# Fitting a nanobody to the charged and nonpolar surface of Wag31

The site considered here on Wag31, a cell wall synthesis protein from Mycobacteriaceae, mixes nonpolar side chains with acidic and basic ones across helices and loops. A binder has to cover the nonpolar surface while offering partners to the polar groups that it takes away from water.

Target sequence: MGDGELTAEDLRNVTFEKPPWGKRGYDEKSVQDFVALAARRLDGRGHLSAEDVRAVRFNKPPFGKRGFDEQQVDALLDDIAAAIADLDA

Starting nanobody (VHH) sequence: QVQLQESGGGLVQPGGSLRLSCAASGRISSDSSMSWFRQAPGKEREFVATAVWDLDTPFYADSVQGRFTVSRDNAKNTVYLQMNSLKPEDTAVYYCAILLDGFSRTRPDYWGQGTQVTVSS

Backbone model:
């Protein structure tokens, strides 16, 4: 994960744990699609901004699904926003 | 060059529904996103919703999450905005917009002319 800049390949390989017992996380497909957009930006494509990343909201997963752990996703979003902000600087 | 034409606006009572359409002419790539923005009187234009052409999940502004649904008909280069549970606060001119390369909530490449939605009893 690295001692360097977050890369598109890092995002394409990222995984998340399920949320803690008794909690529901973020919808998996929504997170996966957004991380795909972020990876495109780190590859130099598109216009996703740090502000877009900070503004994103995810639904809870469908009935019967637990989703991805919110704290892990939020931490990655912070890293993504920082990486994109560095590209724009 | 892409041209966008919105339709479907109108007057509706609170709690009602409307469906907006936006047809694009010109070439649209799989990396494009088609989005809805709106501008209420005296306010800045704000993001409402987007569909990225090659992804499954639309993205929505907090204020419309759960009430509005974006769908698309790729064969017709058309995006739809189904607006349910409308509130007076949803009154605005709604603009269709396209970003030819990726997604941005703030910087589309082309804008439509807009369609008025008024929610009032």
């Amino acid at each position: 994960m690295g001692d360097g800049e977050l890369t598109a390949e890092d995002l394409r390989n990222v995984t998340f744990e399920k949320p803690p017992w008794g909690k529901r996380g973020y919808d998996e497909k929504s997170v996966q699609d957004f991380v795909a957009l972020a990876a495109r930006r780190l590859d130099g494509r598109g216009h996703l901004s740090a502000e877009d990343v900070r503004a994103v909201r995810f639904n809870k997963p469908p009935f019967g699904k637990r989703g991805f752990d919110e704290q892990q996703v939020d931490a990655l979003l912070d890293d993504i926003a920082a990486a994109i902000a560095d590209l724009d600087a | 060059q892409v041209q966008l034409q919105e339709s479907g606006g109108g007057l509706v009572q609170p709690g009602g529904s409307l469906r907006l359409s936006c047809a694009a002419s010109g070439r649209i790539s799989s990396d494009s996103s088609m989005s809805w923005f709106r501008q209420a009187p005296g306010k800045e234009r704000e993001f409402v919703a987007t569909a990225v052409w090659d992804l499954d999940t639309p993205f929505y502004a907090d204020s419309v999450q759960g009430r509005f649904t974006v769908s698309r008909d790729n064969a017709k280069n058309t995006v739809y905005l189904q607006m349910n549970s409308l509130k007076p606060e949803d009154t605005a001119v709604y603009y269709c917009a396209i970003l030819l390369d990726g997604f941005s909530r703030t910087r589309p490449d082309y804008w439509g002319q807009g369609t008025q939605v008024t929610v009032s009893s």

Residues are numbered sequentially along each chain, not by an antibody scheme. Every structure and binding outcome here comes from computation, not from experiment.

In the starting model, the binder's Val52, Leu55 and Phe59, in the CDR2 region, gather around target Leu37. Binder Asp54 and Asp56 form salt bridges with target Arg40 and Lys29, respectively, while CDR3 runs along the target from Gly46 to Ala55. Each candidate adds a mutation to the running best, the top-ranked design so far, and is compared with it.

## Candidate 1: p.Leu99Ser

Next to the running best, the p.Leu99Ser variant is predicted to bind about equally well. Leu99, in CDR3, rests against target His47, whereas the smaller, polar serine finds no lasting partner. The leucine contact therefore seems to contribute little. A tie does not replace the running best, so leucine stays.

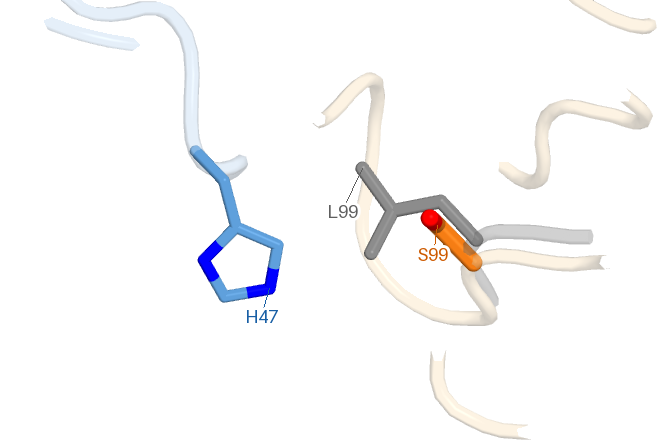
The p.Leu99Ser mutation beside target His47, with the old side chain gray, the new one orange and the target blue. The close-ups each come from a single predicted structure, whose polar contacts are dashed; the text goes by what most predictions agree on, which may be fewer bonds.

## Candidate 2: p.Val52Tyr

The computed outcome of p.Val52Tyr for target engagement is a loss. Val52, in CDR2, lies against target Leu37, and with tyrosine the model cannot place the binder reliably. A plausible reading is that a space suited to a compact nonpolar group cannot take a large ring with a hydroxyl. Valine is kept.

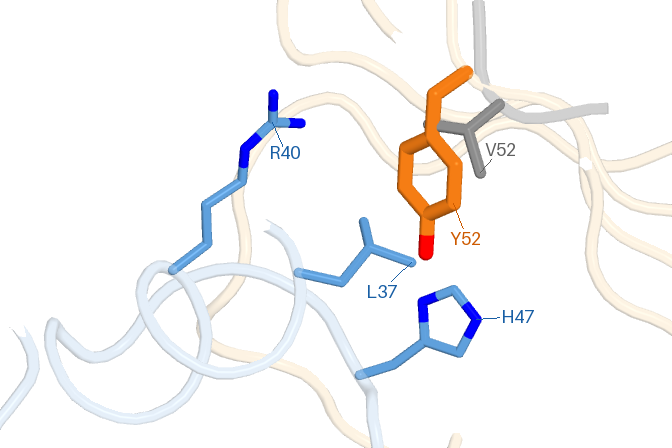
The p.Val52Tyr mutation with target Leu37, Arg40 and His47.

## Candidate 3: p.Thr57Ala

Predicted affinity for the p.Thr57Ala variant goes down. Thr57, in CDR2, sits against target Ser30 and Asp33 and makes both backbone and side-chain hydrogen bonds with that aspartate. The alanine variant has no dependable binding geometry, perhaps because it lacks a hydroxyl to offer the carboxylate. Threonine remains.

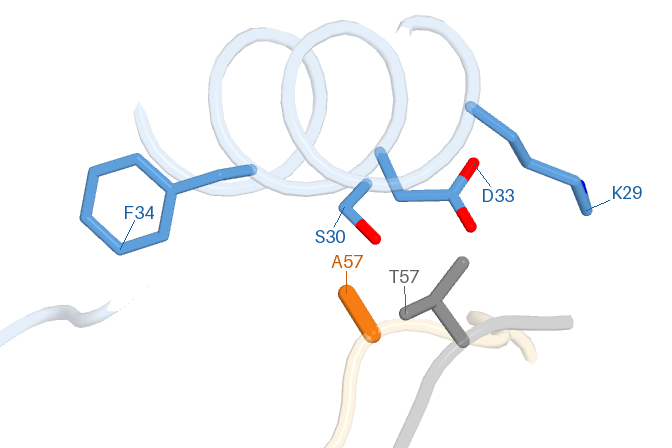
The p.Thr57Ala mutation near target Lys29, Ser30, Asp33 and Phe34.

## Candidate 4: p.Ser104Pro

With p.Ser104Pro, the design ranks below the running best in predicted binding. Ser104, in CDR3, only grazes target His47 and Asp52, yet proline leaves the complex uncertain. Proline restricts the backbone and removes its amide hydrogen, so it may distort the loop that presents the neighbouring Phe103 and Arg105. The mutation is dropped.

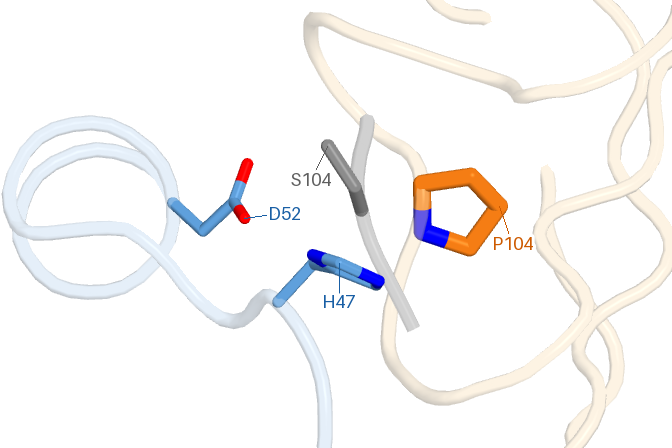
The p.Ser104Pro mutation beside target His47 and Asp52.

## Candidate 5: p.Asp101Gly

Per the model, p.Asp101Gly probably leaves recognition of the target intact. Asp101, in CDR3, hydrogen-bonds to the backbone of target Gly46, which the new glycine merely brushes. Meanwhile, binder Ser104 settles against target His47. Either that contact compensates or the original bond is worth little here. The starting design remains the running best.

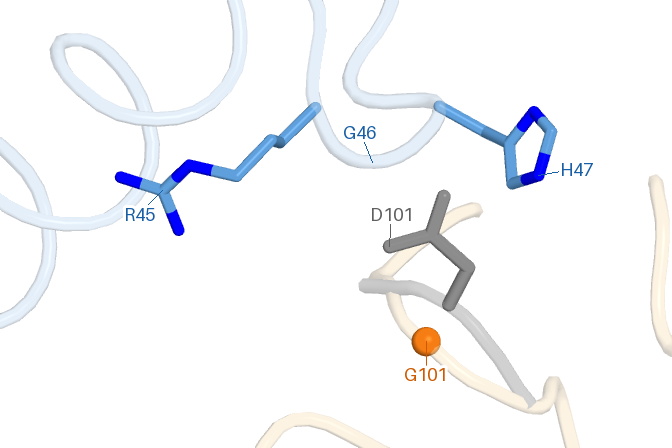
The p.Asp101Gly mutation with target Arg45, Gly46 and His47.

## Candidate 6: p.Leu55Phe

The binder with p.Leu55Phe is predicted to underperform the running best. Leu55, in CDR2, fits against Asp33 and Leu37 on a target helix, while the phenylalanine variant cannot be positioned with confidence. Both side chains are hydrophobic, which suggests that the trouble is the ring's size or flat shape. Leucine stays.

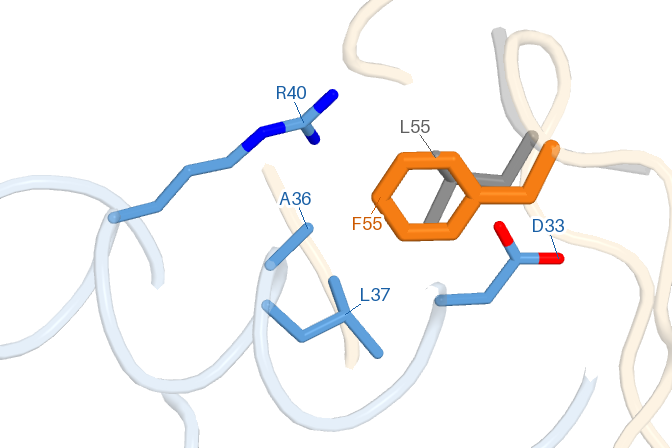
The p.Leu55Phe mutation near target Asp33, Ala36, Leu37 and Arg40.

## Candidate 7: p.Thr106His

Compared with the running best, the p.Thr106His variant is predicted to bind better. Thr106, in CDR3, has no persistent contact with the target. Histidine hydrogen-bonds to target Glu51, and binder Ser104 also comes to rest on target His47. The longer side chain probably brings a hydrogen-bond donor within reach of a carboxylate that threonine misses. This mutation is carried forward.

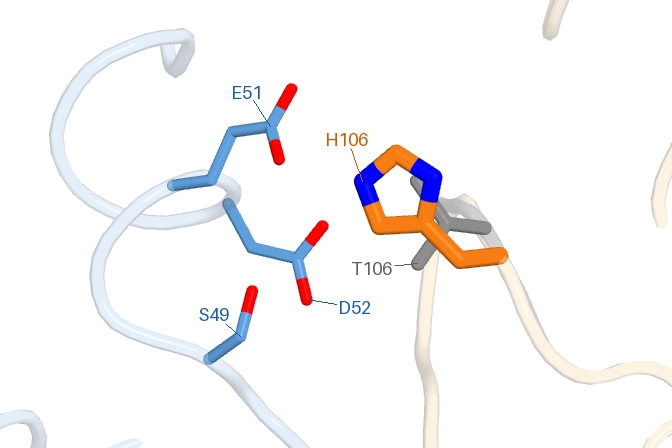
The p.Thr106His mutation with target Ser49, Glu51 and Asp52.

## Candidate 8: p.Pro58Ile

The modelled effect of p.Pro58Ile on target engagement is an improvement. Neither residue at this CDR2 position holds a contact with the target. Elsewhere, binder Ser104 loses its packing against target His47, and binder Arg105 loses a salt bridge with target Asp52, so the contacts do not explain the gain. Removing proline might relax the backbone between Thr57 and Phe59, but that is conjecture. Ile58 joins His106 in the running best.

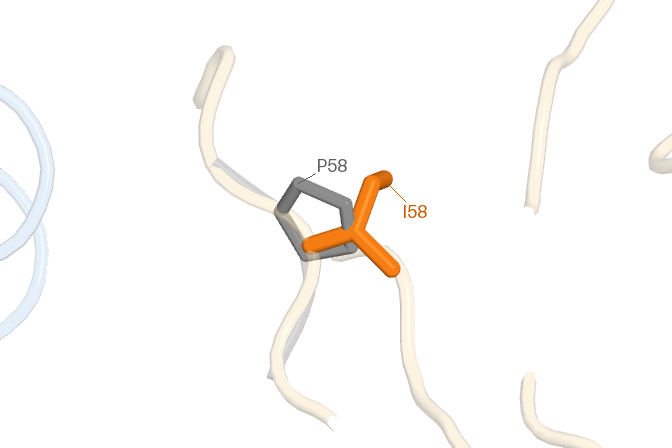
The p.Pro58Ile mutation, with no target residue close enough to draw.

## Candidate 9: p.Asp101Pro

Predicted affinity for the p.Asp101Pro variant falls sharply. In the current running best, Asp101 only skims target Gly46 and His47, yet proline yields no trustworthy complex. Since glycine is tolerated here in the starting design, proline's constraint on the CDR3 backbone is a likelier cause than the missing carboxylate. Aspartate is retained.

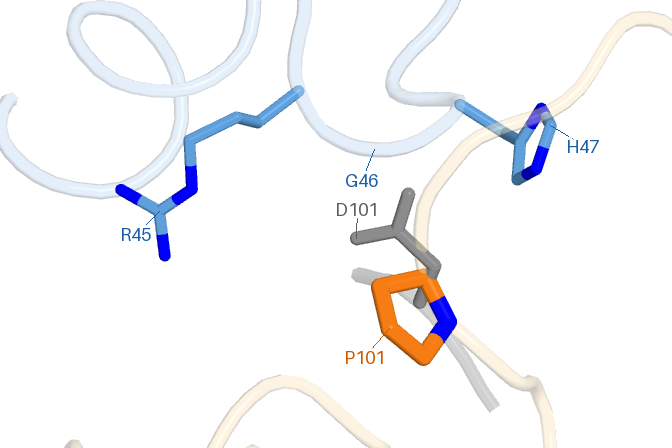
The p.Asp101Pro variant laid onto the earlier design's pose, with target Arg45, Gly46 and His47.

## Candidate 10: p.Thr57Gln

With p.Thr57Gln, the design is expected to rank far below the running best as a binder. Threonine's fit against target Ser30 and hydrogen bonding to Asp33 give way to an unresolved arrangement. Glutamine can also donate hydrogen bonds, but from a longer, more flexible arm. Together with the alanine result, this suggests a need for a donor close to the backbone. Thr57 stays.

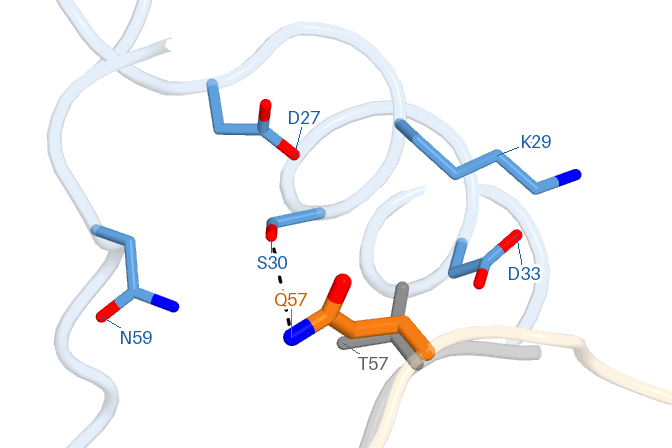
The p.Thr57Gln mutation among target Asp27, Lys29, Ser30, Asp33 and Asn59.

## Candidate 11: p.Asp31His

Per the model, p.Asp31His probably impairs recognition severely. In the running best, Asp31 of CDR1 forms salt bridges with target Arg40 and Arg45, which histidine hardly reaches. A mostly neutral ring cannot balance the arginines as a carboxylate does, so the lost charge pairing is the likely cause. Aspartate is kept.

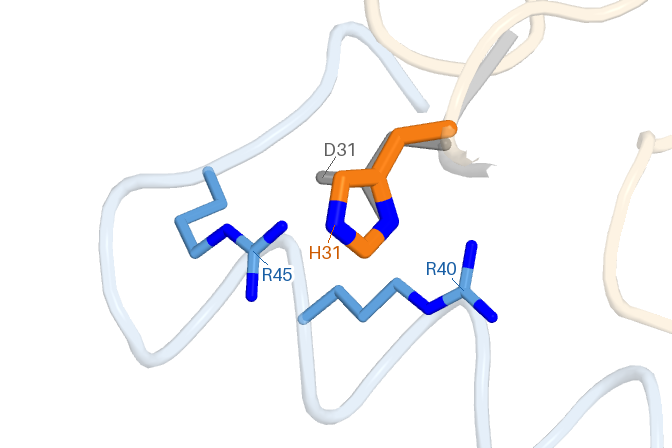
The p.Asp31His mutation beside target Arg40 and Arg45.

## Candidate 12: p.Phe59Leu

The binder with p.Phe59Leu falls far short of the running best in predicted binding. Phe59, in CDR2, spans target Asp33, Phe34, Leu37 and Val56, a largely nonpolar patch where helix meets loop. With leucine, no convincing placement emerges. The smaller, branched side chain presumably cannot cover the patch as the ring does, and the mutation is discarded.

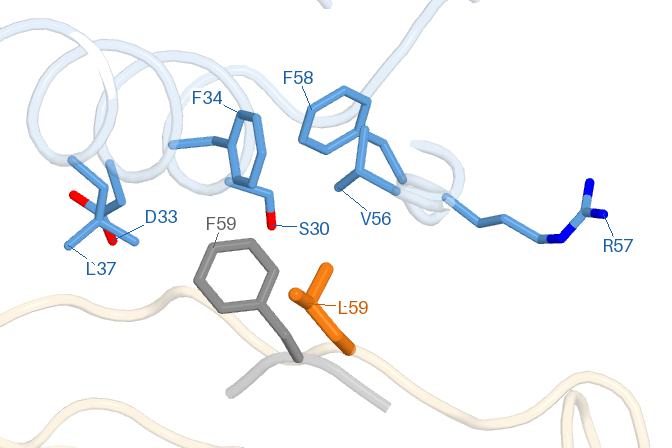
The p.Phe59Leu mutation with target residues including Asp33, Phe34, Leu37 and Val56.

## Candidate 13: p.Leu55Tyr

Next to the running best, the p.Leu55Tyr variant is predicted to bind far worse. Leucine nestles against target Asp33 and Leu37, whereas tyrosine leaves the binder's position in doubt. Phenylalanine also fares poorly here, which points to aromatic bulk against the helix as the shared problem. Leu55 remains.

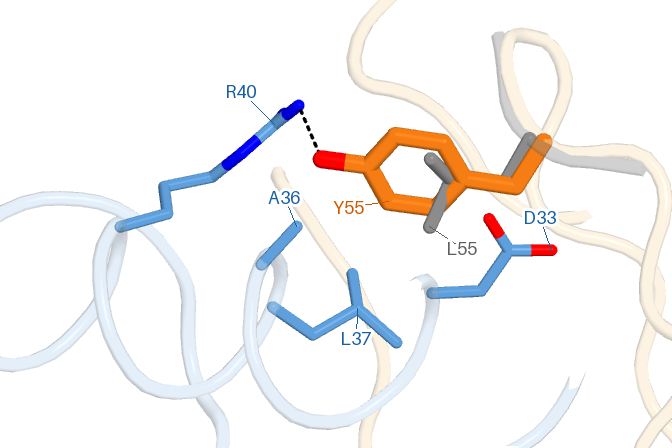
The p.Leu55Tyr mutation near target Asp33, Ala36, Leu37 and Arg40.

## Candidate 14: p.Arg105Glu

The computed outcome of p.Arg105Glu for target engagement is a large loss. Arg105, in CDR3, lies along target Asp52 and Ala55, hydrogen-bonding through its own backbone to the former and to the backbone of the latter. The glutamate variant has no reliable bound structure. Its negative charge would sit near target Asp52, making repulsion a reasonable explanation. Arginine stays.

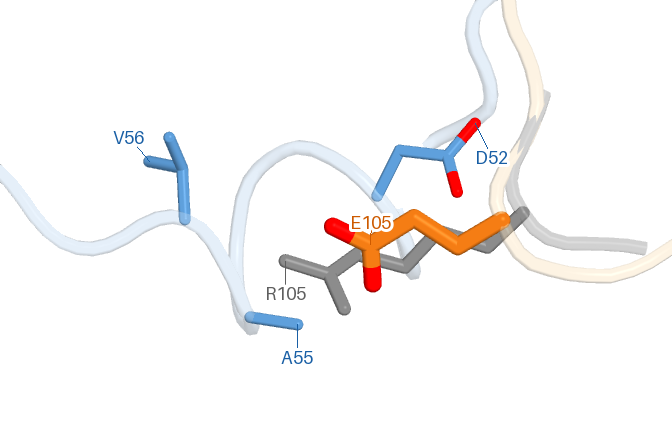
The p.Arg105Glu mutation with target Asp52, Ala55 and Val56.

## Candidate 15: p.Asp54Phe

Predicted affinity for the p.Asp54Phe variant goes up. Asp54, in CDR2, forms a salt bridge with target Arg40. Phenylalanine instead lies against both Leu37 and Arg40 of the target, and binder Asp101 takes up a salt bridge with that arginine. The exchange probably pays because the ring covers nonpolar surface while Arg40 still has an acidic partner. Phe54 is carried forward with Ile58 and His106.

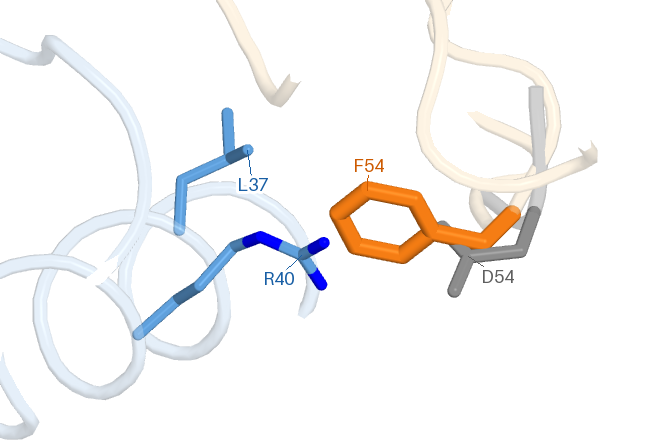
The p.Asp54Phe mutation beside target Leu37 and Arg40.

## Candidate 16: p.Phe54Pro

With p.Phe54Pro, the design ranks far below the running best in modelled binding. Proline keeps none of the ring's contact with target Leu37 and Arg40, and binder Asp56 loses its backbone hydrogen bond to target Asp33. That loss nearby suggests a disturbed CDR2 backbone as well as uncovered surface. Phe54 is retained.

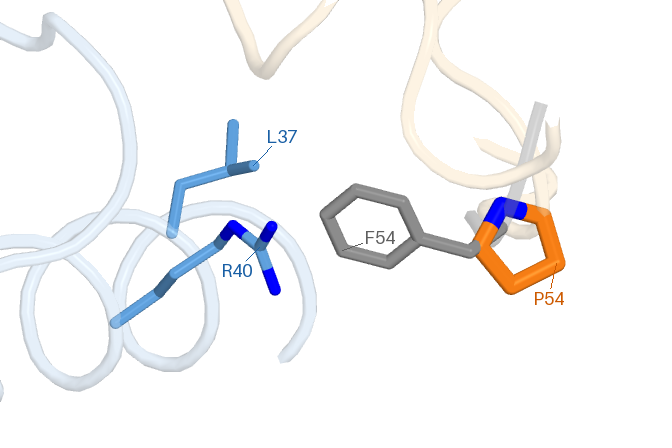
The p.Phe54Pro mutation beside target Leu37 and Arg40.

## Candidate 17: p.Thr57Ala

Per the model, p.Thr57Ala, now made in the updated running best, probably impairs recognition greatly. Thr57 still touches target Ser30 and hydrogen-bonds to Asp33, and alanine again leaves the complex poorly defined. The gains elsewhere apparently do not make this hydroxyl dispensable, and threonine stays.

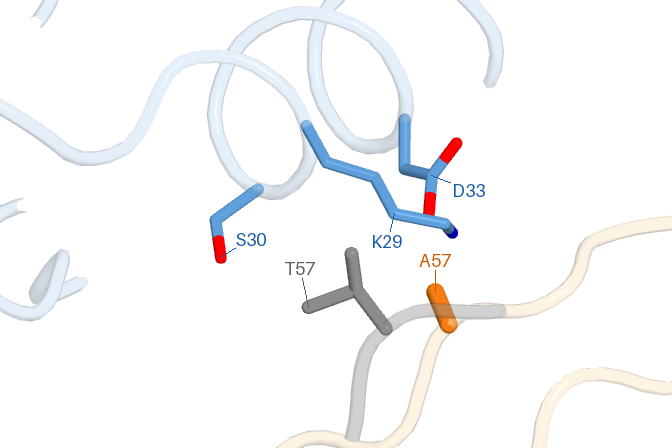
The p.Thr57Ala mutation with target Lys29, Ser30 and Asp33.

## Candidate 18: p.Phe103Trp

The binder with p.Phe103Trp is predicted to outbind the running best. Phe103, in CDR3, contacts target Leu37 and Leu48 and shares a backbone-to-backbone hydrogen bond with Leu48. Tryptophan preserves the interactions with Leu48 but leans on target Asp52 in place of Leu37.

Target Asp52 also gains a hydrogen bond from binder Ser104 and a salt bridge from binder Arg105. In exchange, Arg105 lets go of target Ala55, and binder Phe59 loses contact with target Leu37. The larger ring seems to reseat CDR3 around Asp52, with gains that outweigh these losses. Trp103 is carried forward.

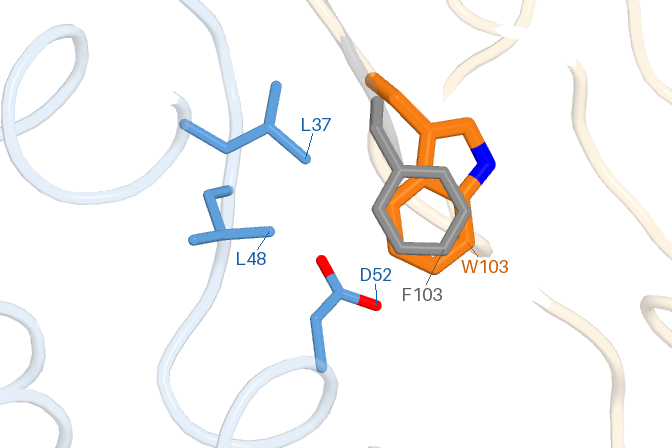
The p.Phe103Trp mutation with target Leu37, Leu48 and Asp52.

## Candidate 19: p.Ser104Leu

Compared with the running best, the p.Ser104Leu variant is predicted to bind far worse. Ser104 now rests on target His47 and hydrogen-bonds to Asp52, and leucine does neither. Binder Leu99 also parts from target His47, and binder Asp101 loses its salt bridge with target Arg40. Binder Phe59 trades target Asp33 for Phe58. As with proline, a replacement for the small polar serine appears to unsettle more than its own position. Serine is kept.

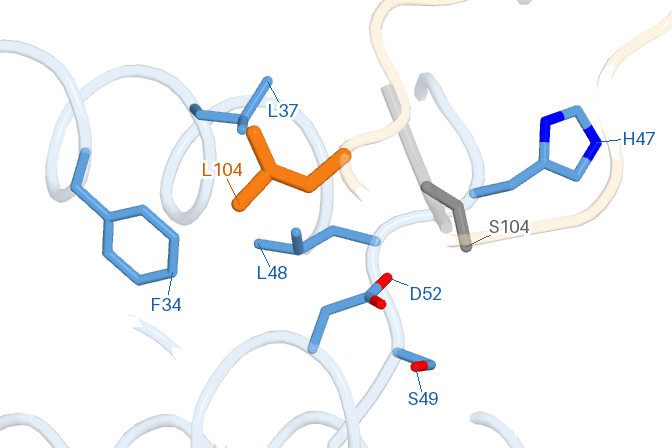
The p.Ser104Leu mutation with target residues including His47, Leu48, Ser49 and Asp52.

## The resulting design

The overall best is candidate 18, which carries p.Asp54Phe, p.Pro58Ile, p.Phe103Trp and p.Thr106His. Its predicted binding is far better than that of the starting nanobody, and its interface is modelled with confidence.

Final sequence: QVQLQESGGGLVQPGGSLRLSCAASGRISSDSSMSWFRQAPGKEREFVATAVWFLDTIFYADSVQGRFTVSRDNAKNTVYLQMNSLKPEDTAVYYCAILLDGWSRHRPDYWGQGTQVTVSS

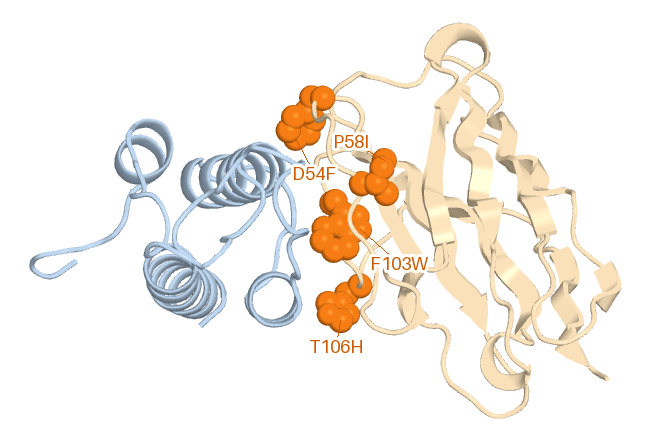
The whole final complex, with the target pale blue, the binder pale orange and the side chains that differ from the start as orange spheres.

## What Wag31 wants from a binder

Along the target helix bearing Asp33 and Leu37, the predictions favor closely matched shapes in CDR2. These are aliphatic side chains at binder positions 52 and 55, aromatic rings at 54 and 59, and threonine's short hydroxyl-bearing side chain at 57. Isoleucine is preferred to proline at 58, for reasons the contacts do not reveal.

Opposite target Arg40 and Arg45, the predictions favor negative charge, most clearly binder Asp31. Binder Asp101 also pairs with these arginines in the final model, although glycine does about as well in the starting design.

From target His47 to Asp52, the favored CDR3 has a large aromatic at 103, a small polar serine at 104, a positive arginine at 105 and a histidine at 106 that reaches target Glu51.

The predictions argue against aromatic bulk at binder positions 52 and 55, alanine or glutamine at 57, leucine at 59 or 104, removing the charge at 31 and reversing it at 105. They also disfavor proline at 54, 101 and 104, even where the residue it replaces makes little contact with the target.